# Shaping a minibinder against a Streptomyces acyl carrier protein

The target was an acyl carrier protein from an unclassified Streptomyces: MTQSGWPDAFERIVRAHATALTDEDALEPQAALFDLGLDSLGMISLLVDVEVEFGVTLPQDALGAETFATPERLWNAVGAASHGE

The starting minibinder was: KISEIDIEIFIVLIKPIKKFVYDKEGGDDIVDEVVKELKHYDKDEVVKIIKELIERFEERIEEDSGDADSKRTSALEKILKLLKKLLKKLED

Nothing here was measured in a lab; all structures and effects on binding are a model's predictions.

## Helix 1 and the N-terminal loop

Trial 1 made the replacement I11L in the binder's helix 1, and the predicted strength of binding persisted. I11 had no lasting contact with the target, and leucine only grazed target L63 and G64. Rearranging the side chain's branch seemed to add little, and the starting design remained the incumbent, the best design so far.

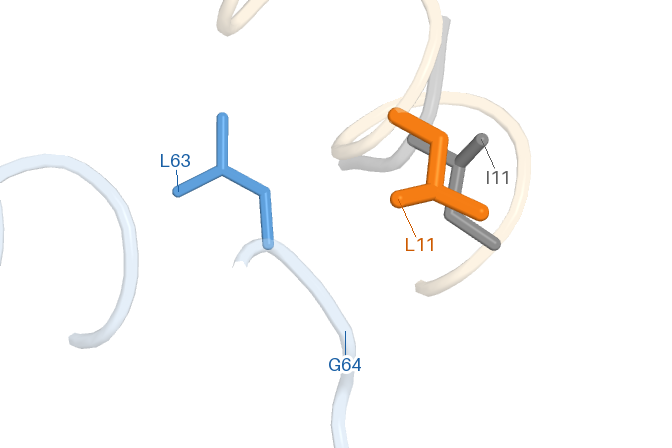
I11L beside target L63 and G64, with the old side chain in gray, the new one in orange and target residues in blue. Each close-up shows one of several predicted models, with close polar atoms joined by dashes; some don't hold up in repeat predictions, and the text doesn't count them.

Trial 2 combined I2L in the N-terminal loop, I49A in helix 3 and I79A in helix 4. By the model's reckoning, this variant was about as good a binder as the incumbent. Binder position 2 shifted from target F34 and D39 to D39, S40 and L41. The short alanines gave up most of the packing of I49 on target L41 and of I79 on target V48, and binder F10 lost target F68. Either those contacts mattered little or the shifted loop made up for them. Nothing was carried forward.

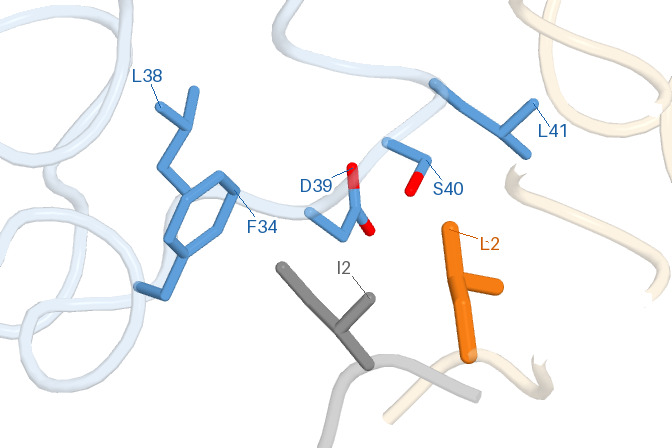
I2L with target F34, D39, S40 and L41.

## Helices 3 and 4, opposite target D39 and D49

Trial 3 introduced R60F in helix 3, with R72H and I79A in helix 4. Under these replacements, predicted binding was worse, and they were dropped. Both arginines had formed salt bridges with target D49, R60 had also hydrogen-bonded to target H17, and I79 had rested on target V48. The variant could not be placed reliably, so its contacts were unknown. Losing the positive charges around D49 was a plausible cause, since phenylalanine is neutral and histidine usually is too.

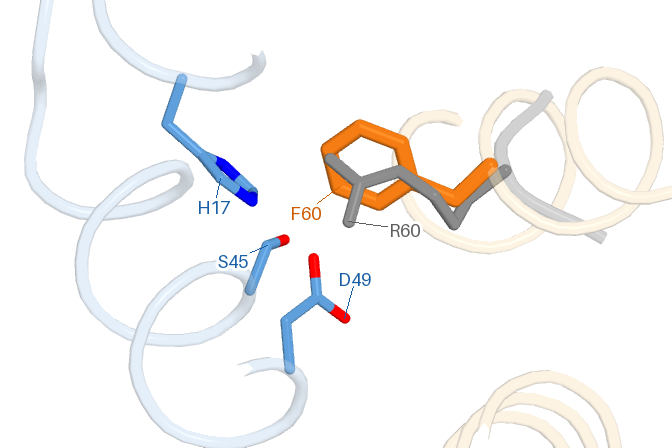
R60F with target H17, S45 and D49.

Trial 4 brought K1I at the N-terminus together with R56M and F57Y in helix 3. In the model, the set appeared to impair binding, so the incumbent stayed. K1 had no regular partner, R56 had paired with target D39 and leaned on L41, and F57 had covered target I44 and S45. No dependable arrangement emerged for the variant. Methionine cannot form a salt bridge, and tyrosine's hydroxyl can be costly to bury, but neither could be singled out.

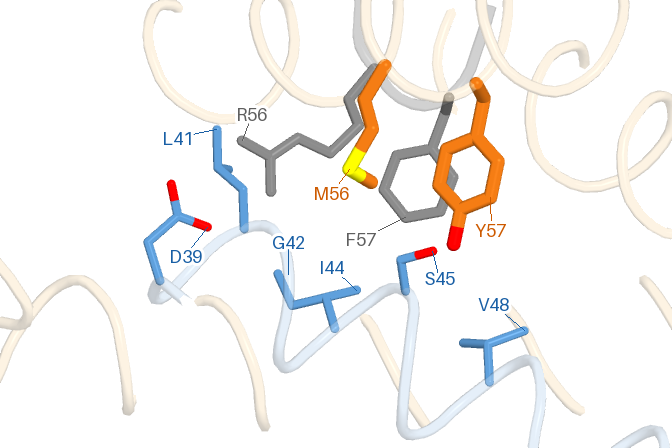
R56M and F57Y with target D39, L41, I44 and S45.

Trial 5 made L13F in helix 1, L53Q in helix 3 and L76F in helix 4. Our model suggested that they enhanced recognition of the target, and the variant became the incumbent. L53 had lain against target L41 and I44; glutamine kept the L41 contact and added a hydrogen bond to target D39. L76 had only brushed target V48, whereas the larger phenylalanine settled on S45 and V48. Binder position 13 traded target I44 for L41.

Elsewhere, binder D6 gained hydrogen bonds to target S40 and binder I2 reached target L38, while binder E52 and I79 lost their packing. Better polar pairing and fuller coverage of target V48 may both have helped, though the credit belonged to the set.

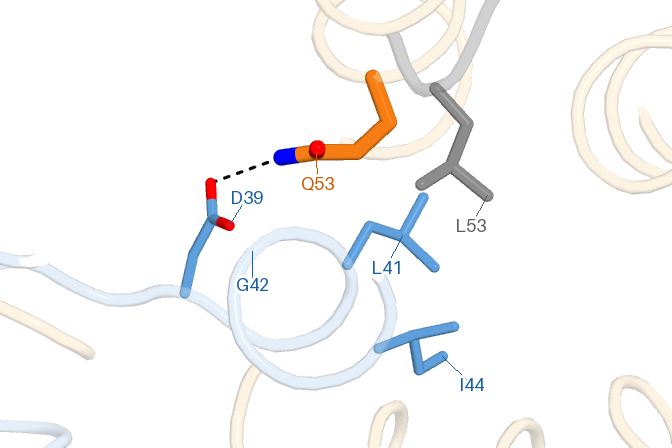
L53Q with target D39, L41 and I44.

## Either side of the target's central hydrophobic patch

Trial 6 tested F10Y and K18L in helix 1 with I79L in helix 4. For this variant, the computed strength of binding shrank sharply, and it was discarded. F10 had nestled among target F34, S40, M43, I44 and F68. K18 had stretched across target L47 and L63, making a salt bridge with E51 and a hydrogen bond to the L58 backbone. I79 had been marginal. With no trustworthy placement of the variant, the likely suspects were a hydroxyl in a mostly greasy site and the loss of lysine's charged tip.

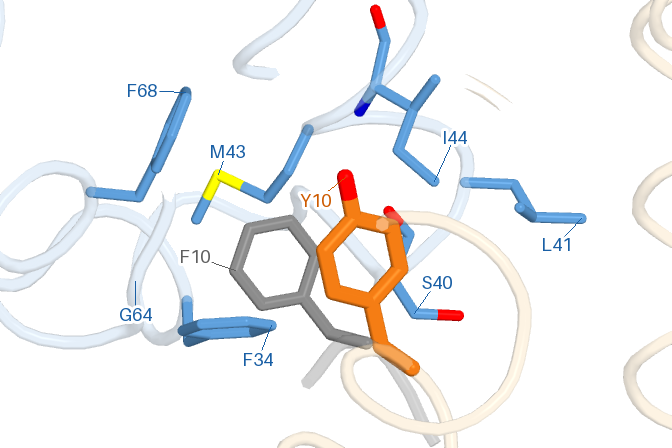
F10Y, with the variant laid onto the earlier design's pose, among target F34, M43, I44 and F68.

Trial 7 combined I7Q in helix 1 with R56G and R60K in helix 3. By the model's reckoning, this variant was a far stronger binder than the incumbent, and it took over. Q7 lay against target F34, as isoleucine had. G56 gave up the salt bridge to target D39 and only skimmed L41. K60 rested on target L41 and S45, in place of arginine's bonds to H17, S45 and D49, and binder D69 lost touch with target V52. These changes, mostly losses, did not explain so large a gain, but they showed that the salt bridges of R56 and R60 were dispensable here.

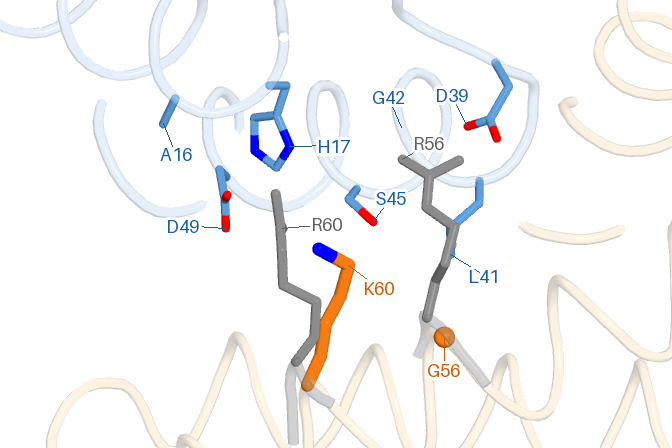
R60K and R56G with target H17, D39, L41, S45 and D49.

Trial 8 made K18M alone. Under this replacement, modelled binding was worse, and lysine stayed. In this incumbent's structure, K18 touched only target L63, while methionine touched both L47 and L63, so the packing did not account for the decline. Lysine had reached target E51 and the L58 backbone in earlier structures, which suggested that the ability to make those polar bonds mattered.

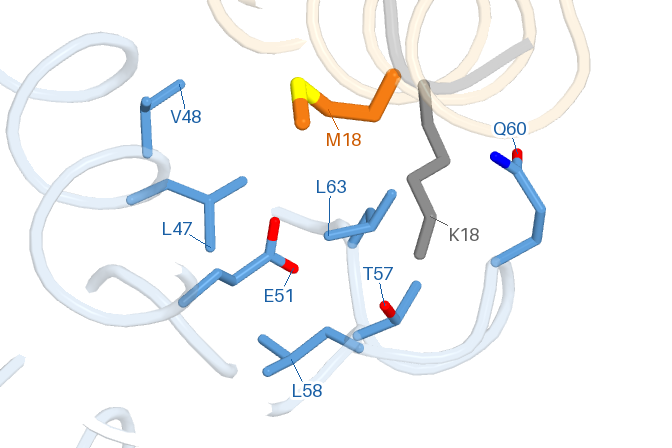
K18M with target L47, E51, L58 and L63.

Trial 9 spread K18F, F57V and R72D across helices 1, 3 and 4. In the prediction, they appeared to impair binding severely, and none was kept. K18 had contacted target L63, F57 had covered target L41 and I44, and R72 had paired with target D49. The variant's position on the target was too uncertain to read. Each replacement carried a possible cost: F18 lacked a charge, V57 offered less hydrophobic surface, and D72 put an acid where the target presented one of its own.

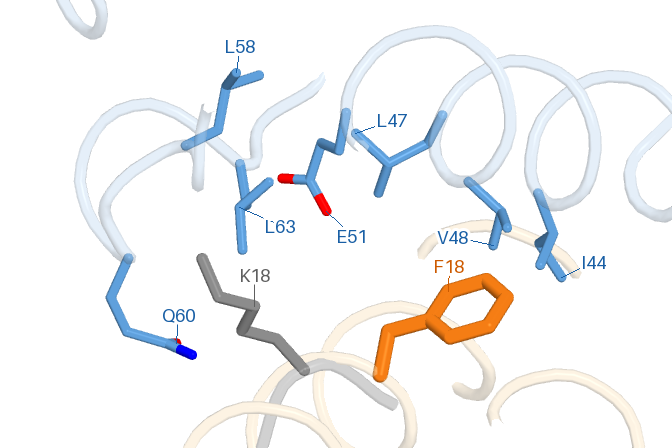
K18F, with the variant superimposed on the earlier design's pose, near target L47, E51 and L63.

Trial 10 made F13L, restoring the starting residue in helix 1. Our model suggested that this enhanced recognition of the target, and the variant became the incumbent. Both side chains only grazed target I44, so the contacts offered no explanation. The result did hint that trial 5 had owed its gain to the replacements accompanying L13F.

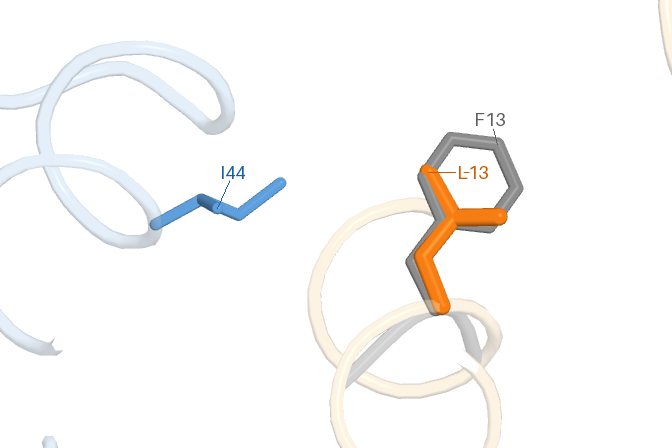
F13L beside target I44.

## The polar edges at target E51 and S40

Trial 11 joined K18M and Y22R in helix 1 with E91Q in helix 4. The predicted strength of binding held roughly steady, and the incumbent stayed. M18 kept lysine's packing on target L47 and L63 but lost its salt bridge to E51 and hydrogen bond to the L58 backbone. One turn along the helix, R22 made those very bonds and touched target T57, where tyrosine had only hydrogen-bonded to E51. Binder K19 lost target Q60, and position 91 had no stable contact in either form.

Because K18M alone had hurt an earlier incumbent, arginine probably compensated. This edge of the target seemed to accept a positive charge from either position.

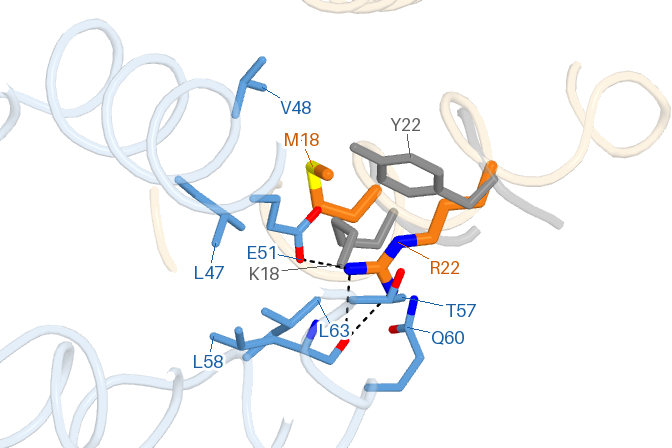
K18M and Y22R with target L47, E51, T57, L58 and L63.

Trial 12 placed S3A in the N-terminal loop. The model rated this variant about as good a binder as the incumbent, and it was not adopted. Neither serine nor alanine engaged the target consistently, which fitted a hydroxyl with no role at the interface.

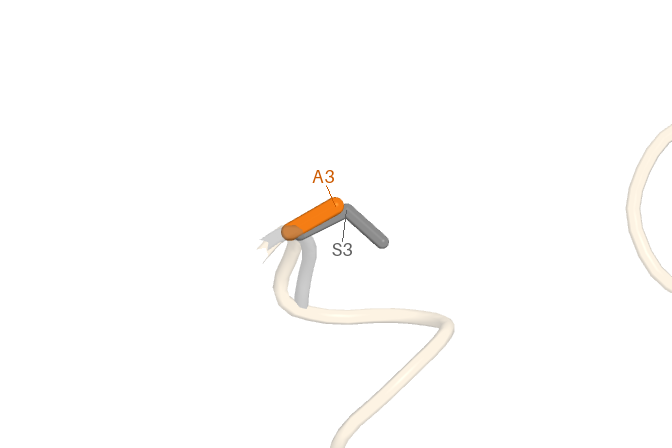
S3A, with no target residue near enough to be drawn.

Trial 13 made Q53L, returning that helix 3 position to leucine. Under Q53L, computed binding was essentially unaffected, so glutamine remained. Q53 had been hydrogen-bonding to target S40 and leaning on L41; leucine lay against both without the hydrogen bond. At this border between polar and greasy surface, either chemistry seemed to serve.

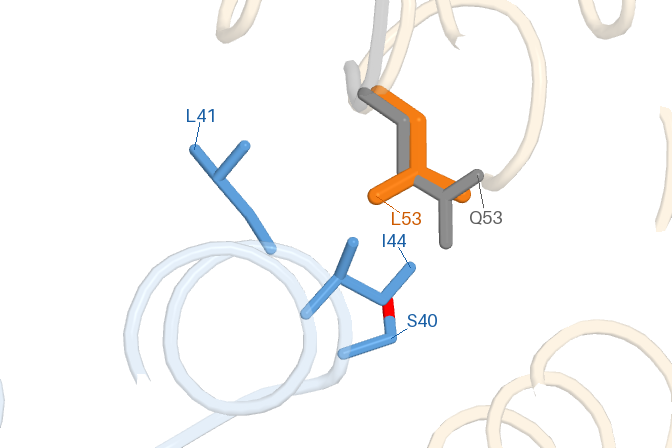
Q53L with target S40, L41 and I44.

## From target S40 across to Q60

Trial 14 combined D6E in helix 1, F57Y in helix 3 and F76H in helix 4. In the model, they appeared to impair binding greatly, and the incumbent stood. D6 had fitted against target S40, hydrogen-bonding to its backbone and side chain; the longer glutamate kept only the side-chain bond. Y57 held target L41 but lost I44. H76 merely skimmed target S45, V48 and D49, where phenylalanine had sat on S45 and V48.

Binder I2 and K60 also lost target L38 and L41, respectively, although binder K18 gained packing on target E51. More polar rings probably suited the hydrophobic surface poorly, but their effect could not be separated from that of D6E.

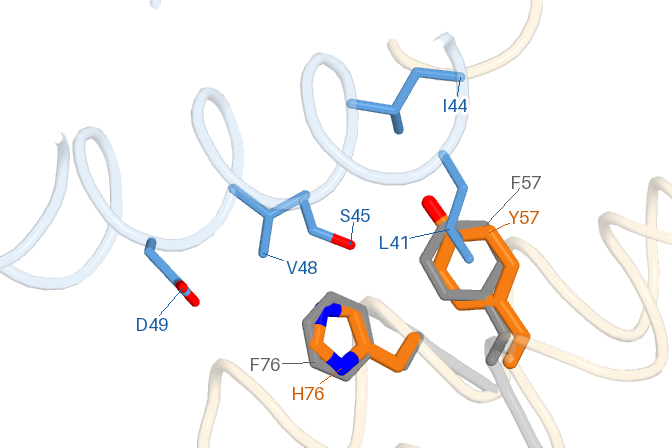
F57Y and F76H with target L41, I44, S45 and V48.

Trial 15 put K15P into helix 1. Our model suggested that it hindered recognition of the target, and it was dropped. K15 had lain along target Q60 and L63, with a backbone hydrogen bond to Q60. Proline hardly reached Q60, and binder K19 and Q53 lost their packing on target Q60 and L41, respectively. Proline lacks the amide hydrogen that a helix relies on, so local distortion was a reasonable explanation.

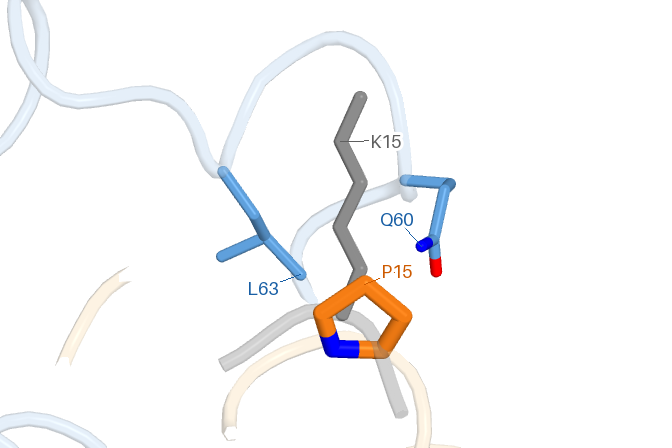
K15P with target Q60 and L63.

Trial 16 combined K15P with K18F and Q53L. For this variant, the expected strength of binding shrank, and the incumbent was retained. This time P15 preserved the backbone hydrogen bond to target Q60 and the contact with L63, so any cost of proline could not rest on losing those alone. F18 spread over target I44, L47, V48 and E51 but lacked lysine's polar bonds. L53 exchanged the hydrogen bond to target S40 for packing on S40 and I44, keeping L41.

Binder I14 also gained target I44, while binder I2 lost target L38 and D39, and binder D6 lost its bond to the S40 backbone. The added hydrophobic contact apparently did not repay the missing polar bonds and possible helix strain.

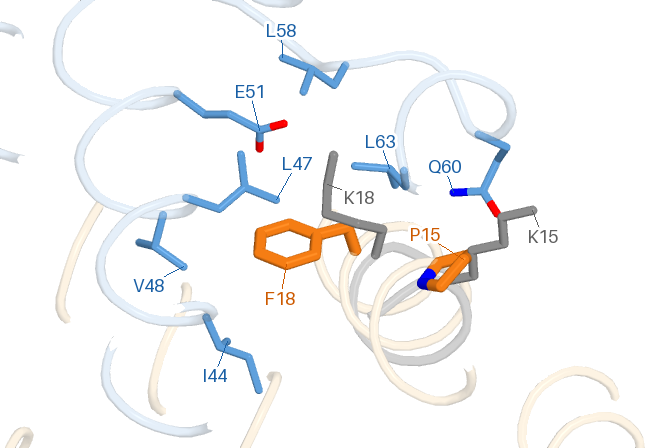
K18F and K15P with target I44, L47, E51, Q60 and L63.

## The whole interface

The best design came from trial 10. It carried I7Q, L53Q, R56G, R60K and L76F, had a confidently modelled interface, and was predicted to bind far better than the start.

Its sequence was: KISEIDQEIFIVLIKPIKKFVYDKEGGDDIVDEVVKELKHYDKDEVVKIIKEQIEGFEEKIEEDSGDADSKRTSAFEKILKLLKKLLKKLED

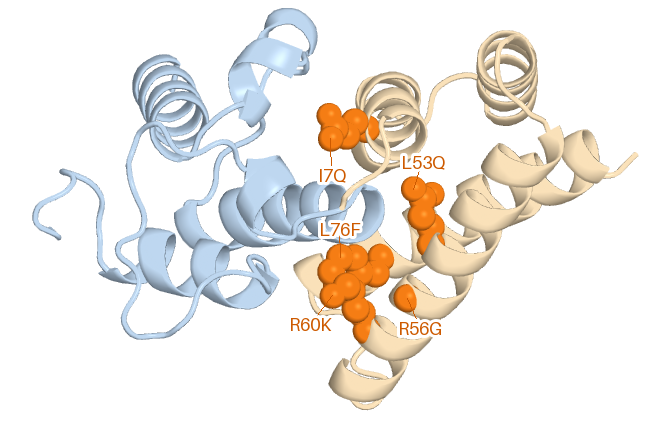
The final complex, with the target in pale blue, the binder in pale orange and side chains that differ from the start as orange spheres.

The predictions favored a hydrophobic center with well-placed polar groups around it. Binder F10 sat among target F34, M43, I44 and F68, binder I14 on target L47 and L63, binder F57 on target L41 and I44, and binder F76 on target S45 and V48. At the edges, the favored design offered a short acid, D6, to target S40 and a positive R72 to target D49. Target E51 and the L58 backbone were best met by a positive hydrogen-bond donor, either K18 or, apparently, R22.

Leucine was preferred to phenylalanine at binder position 13, and Q7, G56 and K60 were favored as a group, while positions 3, 11 and 53 tolerated the alternatives tried. The predictions argued against proline at binder position 15, and against a hydrophobic residue at 18 without a nearby charge to take over. On the weaker evidence of combined replacements, they also discouraged more polar rings at 10, 57 and 76, a smaller side chain at 57, a longer acid at 6, and removing or reversing the charge at 72.